Improving a minibinder against cysteine desulfurase, one mutation at a time

The target is a cysteine desulfurase from Bombilactobacillus, an enzyme of the family that takes sulfur from cysteine; the chain used here may be only one domain of it.

Target sequence: MAKTAHVLGDSNWYRVNPKIKVYSLMDRGFQTSPKGNFLLQQPISGNSPYSASYQLKIRIQQDLQNLRMDTTDEHGLQIINIFKLKDKEQVIEQYNFAIADLVEREILELVKK

The binder is a minibinder of 82 residues, built mostly from helices.

Starting binder sequence: NEEDDHERRRRKIRKVIERVFRILKSGGDYSKELRKLKKEVADDDEAADAFFNLLRLILKTASPDELPEEVRRFIRRLLREQ

A model of the two together, with the target as the first chain:
Amino acid sequence: MAKTAHVLGDSNWYRVNPKIKVYSLMDRGFQTSPKGNFLLQQPISGNSPYSASYQLKIRIQQDLQNLRMDTTDEHGLQIINIFKLKDKEQVIEQYNFAIADLVEREILELVKK
Amino acid sequence: NEEDDHERRRRKIRKVIERVFRILKSGGDYSKELRKLKKEVADDDEAADAFFNLLRLILKTASPDELPEEVRRFIRRLLREQ
């Protein structure tokens, strides 16, 4: 059974791409948990050490169907709505780039607008 | 609604955070209590992430006066075990 998910504040919803391959997850840098679930954690604030830093978290369960998507503070503790940040433009750009890459790699698929 | 769902998740994470600080400030058997909490959150990936991320943050930000070295060594050991 396919599940859909979105990041808080993003109107786009996604599902795990039906064509997904485990090697694509590993190549993209997902880590496996002790339970066999897949987790991607990557910064989304640009390359400057002086910029505020946030995290994109993508969880895909071992069934390759159940999906969760979050953006958080730098430490992965607080769920942050990046679309409400005062200096949001670069963070949103990095977020959109990461999502486009995941779609390109056939890991995620856009469901609806 | 979805904002209510996200708020429930925030409250869950906040409860983990509060419990860790309560354990560390109590002056009691922190090693036993932290291992108990680790087991309690093990089946919830989000709560487990909060637990470990918070311990990493505490190691990074706590001064020597706030966190004795023996407690630091225990936390480092706990992080290495998972």

The binder covers a mixed surface on the target. One part, on strands, is rich in charge: Lys57, Arg59 and Arg68 are basic, Asp70 is acidic, and Asn37 lies nearby. The other part is made of loops and includes His6, Leu8, Trp13, His75, Leu77, Gln78 and Ile79. The binder's helix 1 and helix 3 supply most of the contacts.

Each step below tries one or more mutations on the template, which is the best design so far. E46Y, for example, means that Glu46 of the binder becomes Tyr. Both the structures and the verdicts are computed: a model that predicts structures scores each interface, and nothing here has been measured in a laboratory.

The first step is E46Y, on helix 3 of the binder. Predicted binding is essentially unchanged, and the template stays as it is. Glu46 forms a salt bridge with target Arg68 but lies close to the like-charged Asp70. Tyr46 instead packs on target Arg59 and Arg68 and hydrogen-bonds to Asp70. Probably the new packing and hydrogen bond make up for the lost salt bridge.

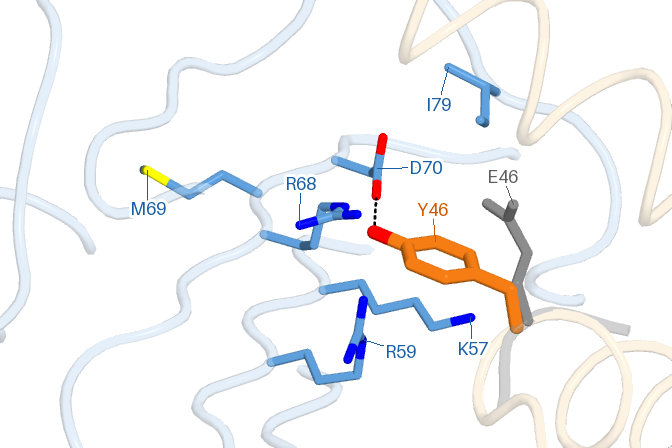
Close-up of E46Y, with the old side chain in gray, the new one in orange and target residues including Arg59, Arg68 and Asp70 in blue. These views use one predicted model apiece and draw its polar contacts as dashes; the text goes by what most predictions agree on, which may be fewer bonds.

The next step joins two mutations, E33N/L54I. Predicted binding is improved, and the pair becomes part of the template. Residue 33, on helix 2, has no steady contact with the target before or after. Residue 54, on helix 3, packs on target Leu77 as Leu and still does as Ile, while the binder's Ile17 now packs there too. The better packing around Leu77 may help, but the two mutations are never tested apart.

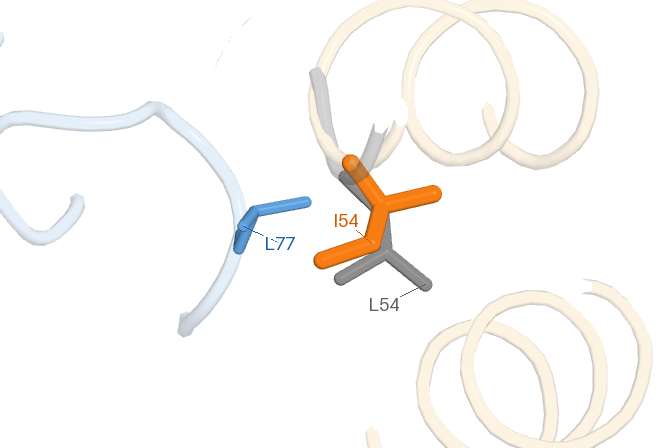
Close-up of L54I beside target Leu77.

E2A follows, near the start of helix 1. Predicted affinity stays about the same, so the template is kept. Glu2 hydrogen-bonds to target His6 and packs on Leu8; Ala2 has no side-chain hydrogen bond to offer and packs lightly on His6 and Trp13. The likely reading is that the polar contact at this end of the helix contributes little.

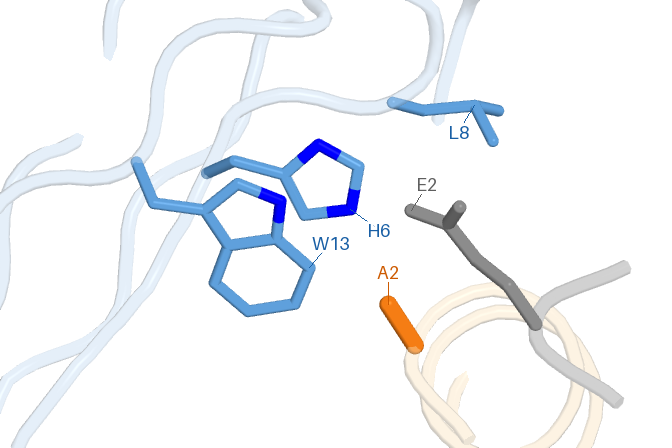
Close-up of E2A, with target His6, Leu8 and Trp13.

E2Q/K60F returns to position 2 and adds a change on helix 3. The modelled interface deteriorates badly, and the template does not change. Before the step, Glu2 has the contacts just described and Lys60 only grazes target His75. Afterward, neither new side chain is placed reliably by the model, so the contacts cannot explain the drop. Since E2A is tolerated, losing Glu2 is unlikely to be the whole story, but the pair does not show which mutation is at fault.

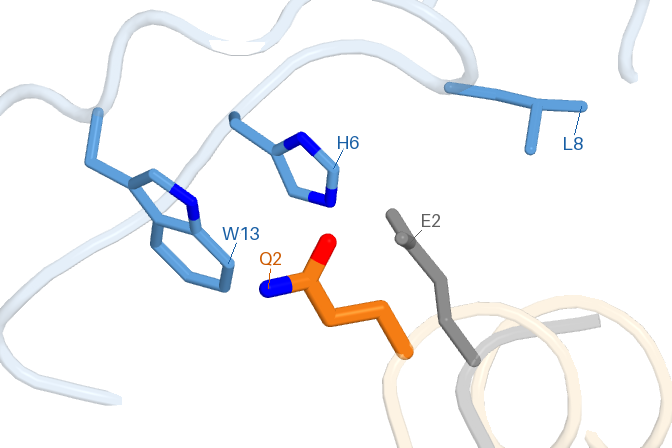
Close-up of E2Q, with target His6, Leu8 and Trp13.

R10Q is a single mutation on helix 1. Predicted binding is greatly improved, and Gln10 joins the template. Arg10 hydrogen-bonds to the backbone of target Ile79 and packs on that residue. Gln10 reaches the backbone of both Leu77 and Ile79, and it also hydrogen-bonds to Gln78 and packs on it. The binder's Ile13 now packs on Leu77 as well, although Asp49 loses a salt bridge with Lys57. An uncharged, polar side chain seems to suit this loop better than a charged one.

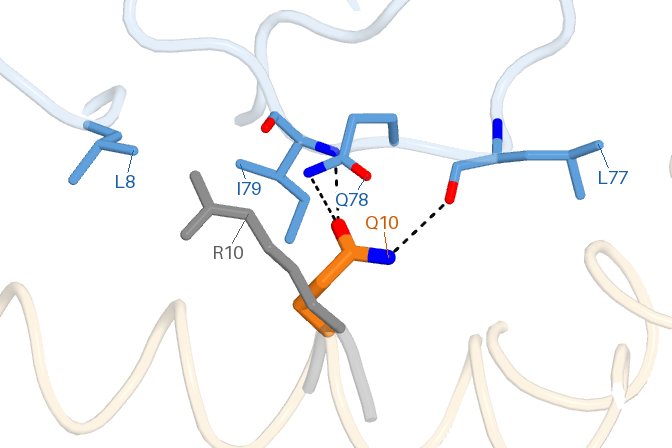
Close-up of R10Q, with target Leu8, Leu77, Gln78 and Ile79.

E46D shortens the acidic side chain on helix 3. Predicted binding is unchanged, and the template stands. Glu46 bridges to target Arg68, whereas Asp46 makes only slight contact with Arg59 and Arg68. The neighboring Asp45 of the binder gains packing and a salt bridge with Arg59, which may offset the loss.

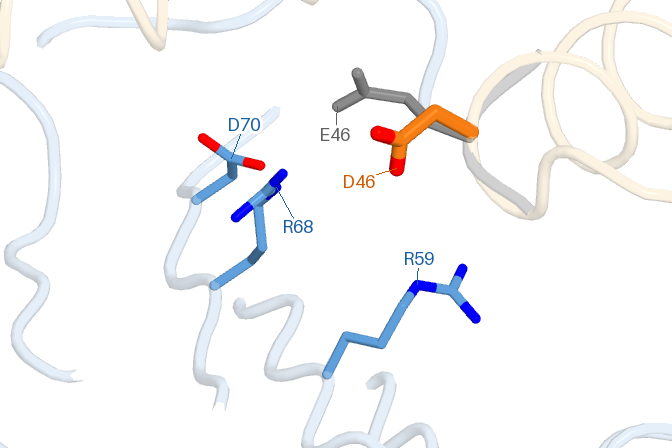
Close-up of E46D, with target Arg59, Arg68 and Asp70.

E46L puts a nonpolar side chain at the same position. Predicted affinity again holds level, and the template is retained. Leu46 cannot form the salt bridge with target Arg68 and has only faint contact with Arg59 and Arg68. Elsewhere, the binder's Leu57 gains packing on Leu77. With Tyr, Asp and Leu all scoring about the same as Glu, this position appears to carry little of the predicted binding.

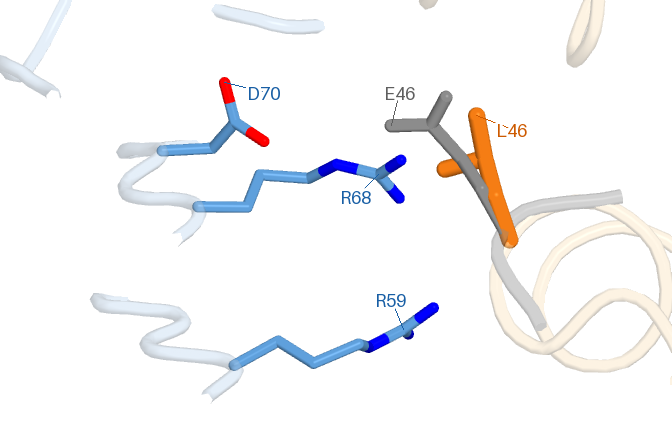
Close-up of E46L, with target Arg59, Arg68 and Asp70.

E2D/E46D shortens two acidic side chains at once. Predicted binding does not shift noticeably, and the template is left alone. In the current template Glu2 packs on target His6 and Trp13; Asp2 has no steady contact. Asp46 keeps the salt bridge with Arg68 this time. The result fits the tolerance already seen at both positions.

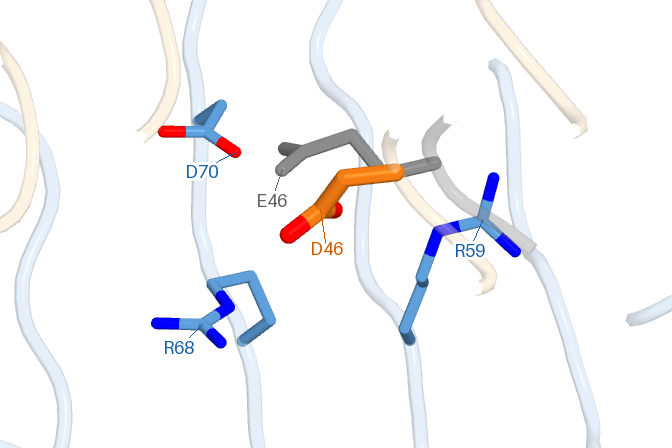
Close-up of E46D from the paired step, with target Arg59, Arg68 and Asp70.

Q10H/I17V changes two positions on helix 1. Predicted binding is sharply reduced, and the mutations are dropped. His10 still packs on target Gln78 but loses the hydrogen bonds that Gln10 makes to Gln78 and to the backbone of Leu77 and Ile79. Val17, smaller than Ile17, has only marginal contact with Leu77. Lost hydrogen bonds and thinner packing could both contribute, and the pair leaves their shares unknown.

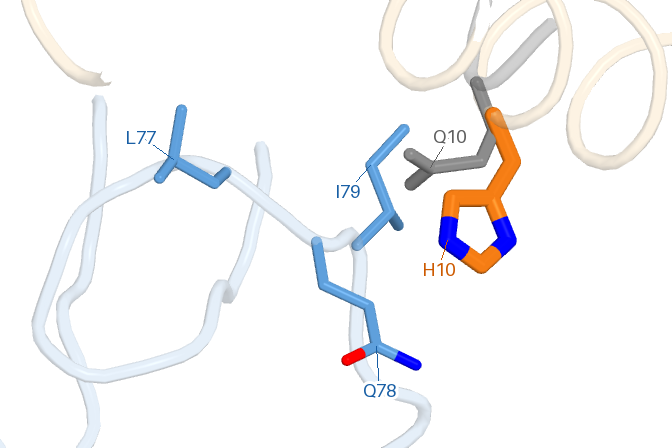
Close-up of Q10H, with target Leu77, Gln78 and Ile79.

I54E/L57R places two charged side chains on helix 3. Predicted affinity is much lower, and the template remains. Ile54 packs on target Leu77, while Glu54 scarcely meets it. Leu57 packs on His75, and Arg57 packs on both His75 and Leu77. Charge beside a nonpolar leucine is a likely cost, though the step cannot divide the blame.

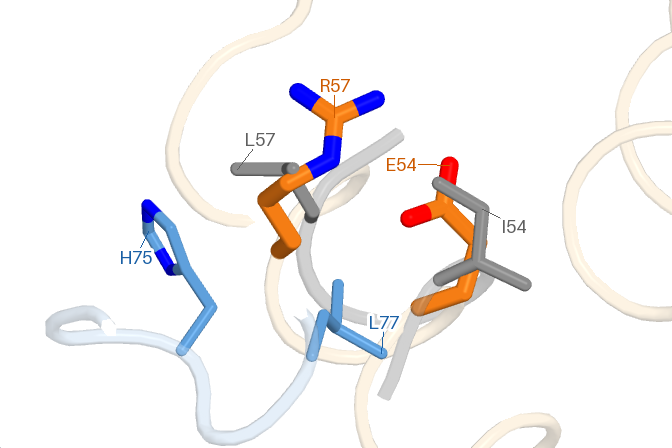
Close-up of I54E and L57R, with target His75 and Leu77.

A50I enlarges a small residue on helix 3. Predicted binding is reduced, and Ala50 stays. Ala50 lightly touches target Leu77; Ile50 packs on it fully. Meanwhile Gln10 loses its hydrogen bond to Gln78, and Ile13 shifts its packing from Leu77 to Ile79. The larger side chain probably gains its own contact at the expense of others.

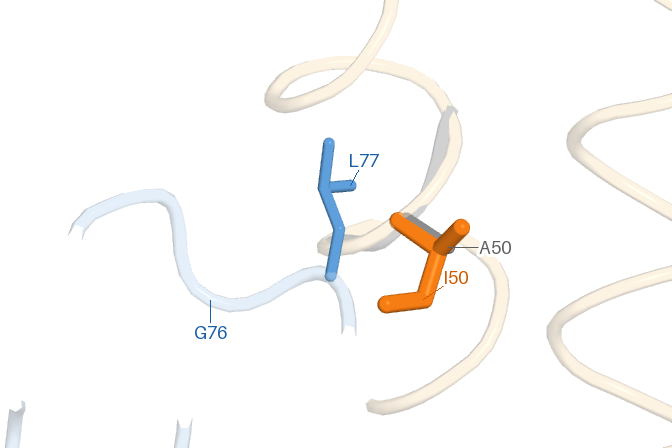
Close-up of A50I, with target Gly76 and Leu77.

D45W brings a large aromatic side chain to helix 3. The modelled interface deteriorates, and Asp45 is kept. Asp45 hydrogen-bonds to target Asn37; Trp45 gives that up and packs on Arg59 and Arg68. Removing a negative charge next to these basic residues may be what hurts.

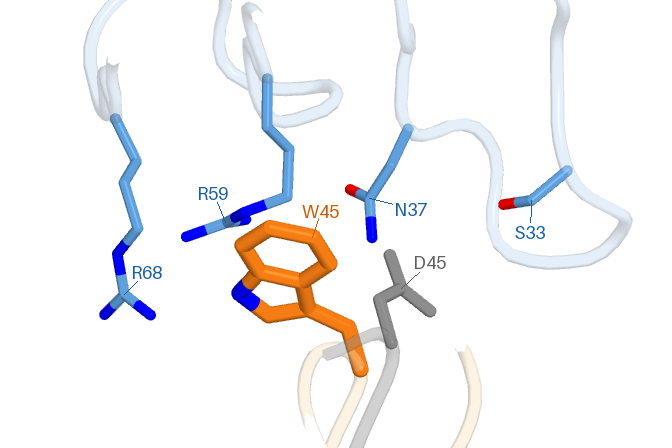
Close-up of D45W, with target Ser33, Asn37, Arg59 and Arg68.

E2I returns to the start of helix 1. Predicted binding is unchanged, and the template is too. Glu2 packs on target His6 and Trp13, and Ile2 packs on Trp13 alone. A nonpolar side chain is evidently acceptable to the model here, but brings no gain.

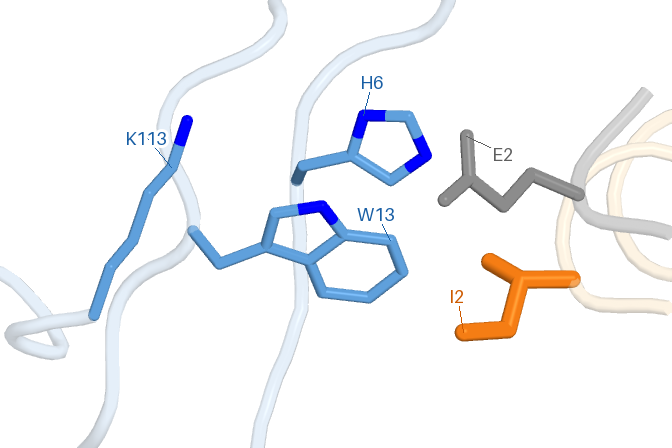
Close-up of E2I, with target His6, Trp13 and Lys113.

Q10K/A50Y combines two positions already seen. Predicted binding falls steeply, and neither mutation is carried forward. Lys10 loses all the hydrogen bonds of Gln10 and only skims target Ile79. Tyr50 packs on Gly76 and Leu77, and the binder's Asn53 gains a hydrogen bond to the backbone of Gly76. The new contacts evidently do not compensate; losing Gln10 is a plausible cause, but the bulk of Tyr50 may matter as well.

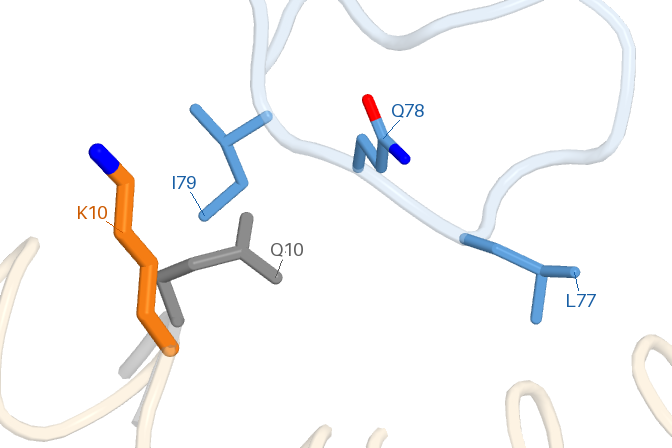
Close-up of Q10K, with target Leu77, Gln78 and Ile79.

N53Q lengthens a side chain on helix 3 while keeping its chemistry. Predicted affinity is lower, and Asn53 remains. Asn53 hydrogen-bonds to the backbone of target His75 and packs on Leu77. Gln53 does both and also packs on His75, so the contacts do not explain the decline. The extra length may simply fit less well.

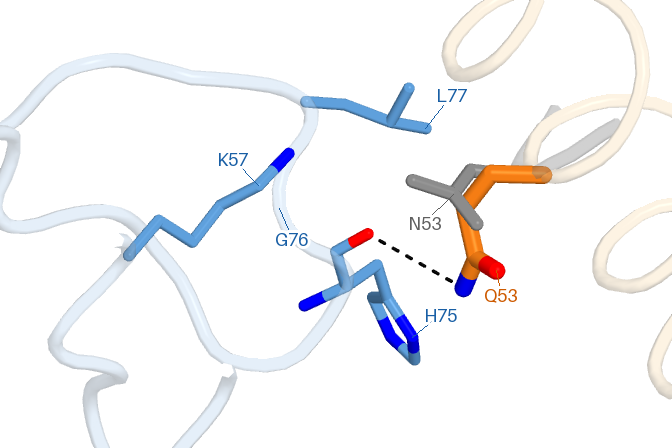
Close-up of N53Q, with target Lys57, His75, Gly76 and Leu77.

D45Y tests another aromatic residue at position 45. Predicted binding is reduced, and the template keeps Asp45. Unlike Trp45, Tyr45 retains the hydrogen bond to target Asn37, so losing that bond cannot account for both results. What Trp and Tyr share is greater bulk and no negative charge near Arg59, and either could be the reason.

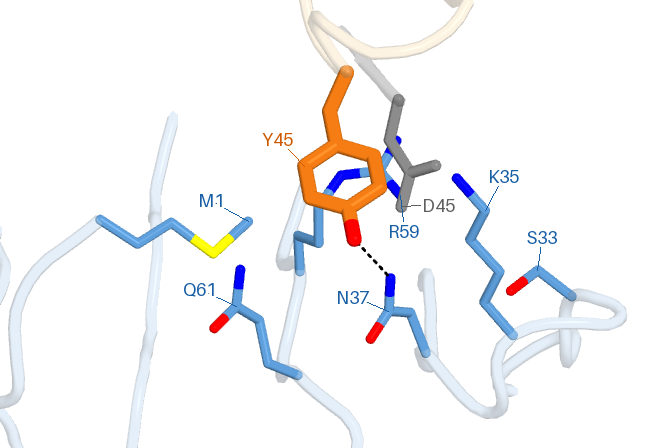
Close-up of D45Y, with target residues including Asn37 and Arg59.

R9L replaces a charged residue on helix 1. The modelled interface improves, and Leu9 enters the template. Arg9 forms a salt bridge with target Asp70 but sits close to the like-charged Arg68. Leu9 gives up the salt bridge and still packs on Arg68 and Ile79. The binder's Asp5 now bridges to Arg68, while Glu46 no longer does. Relief from the repulsion between two arginines is a reasonable explanation.

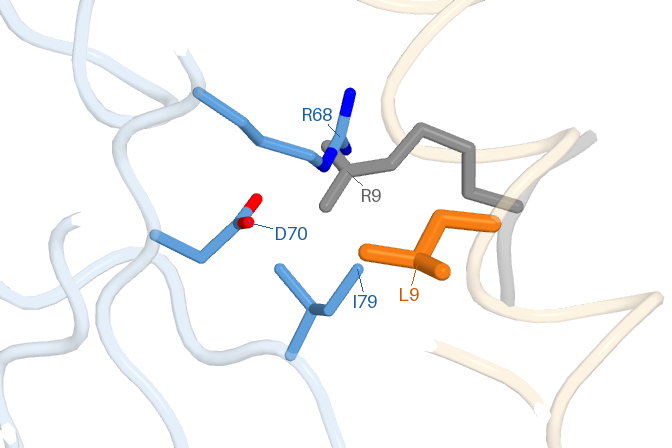
Close-up of R9L, with target Arg68, Asp70 and Ile79.

K60N changes a residue near the end of helix 3. Predicted binding is unchanged, and Lys60 stays. Lys60 just reaches target His75, and Asn60 has no steady contact, so there was little to lose.

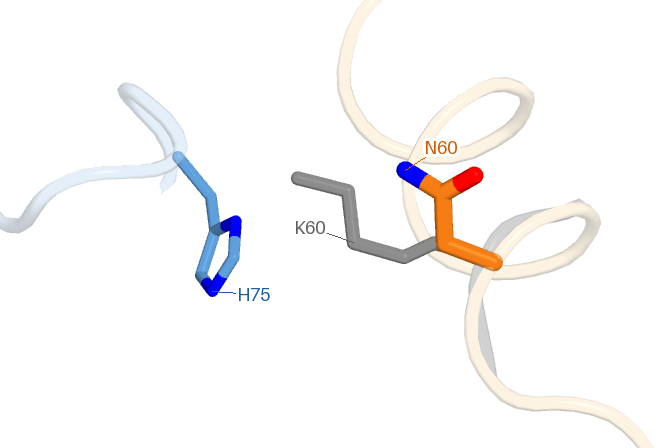
Close-up of K60N, with target His75.

The best design therefore carries E33N, L54I, R10Q and R9L, and its predicted binding is far better than that of the starting binder.

Final binder sequence: NEEDDHERLQRKIRKVIERVFRILKSGGDYSKNLRKLKKEVADDDEAADAFFNILRLILKTASPDELPEEVRRFIRRLLREQ

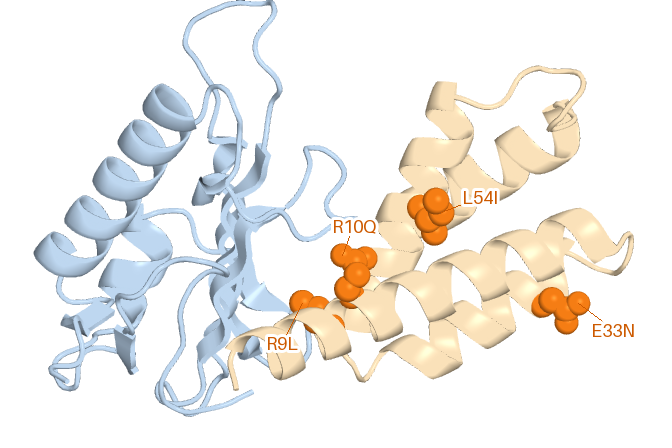
The whole final complex, with the target in pale blue, the binder in pale orange and the side chains that differ from the start as orange spheres.

Taken together, the predictions favor a binder that treats this surface as two regions. Around target Leu77 and Ile79 they favor nonpolar side chains: Ile13, Ile17, Ile54 and Leu57 pack on Leu77, and Leu9 packs on Ile79. Charge at 54 and 57 is best avoided, although those two changes were only tried together. Position 10 calls for Gln, which hydrogen-bonds along the loop from Leu77 to Ile79. Arg is clearly worse there, and His and Lys appear in steps that fare far worse, each beside a second mutation.

Size matters along helix 3. Position 50 favors small Ala over Ile, and probably over Tyr, while position 53 favors Asn over the longer Gln. Facing the basic residues, Asp45 is preferred to Trp or Tyr, and Asp49, never varied, forms salt bridges with Lys57 and Arg59. At position 9, by contrast, a positive charge near Arg68 is less favorable than Leu.

Other positions are forgiving. Position 46 accepts Glu, Asp, Leu or Tyr, and position 2 accepts Ala or Ile, with Gln there unresolved. Lys60 can become Asn without a predicted cost. Such places are poor ones to look for large gains; the predictions reward fitting the Leu77 to Ile79 loop first, and keeping acidic side chains where they meet the target's basic strands.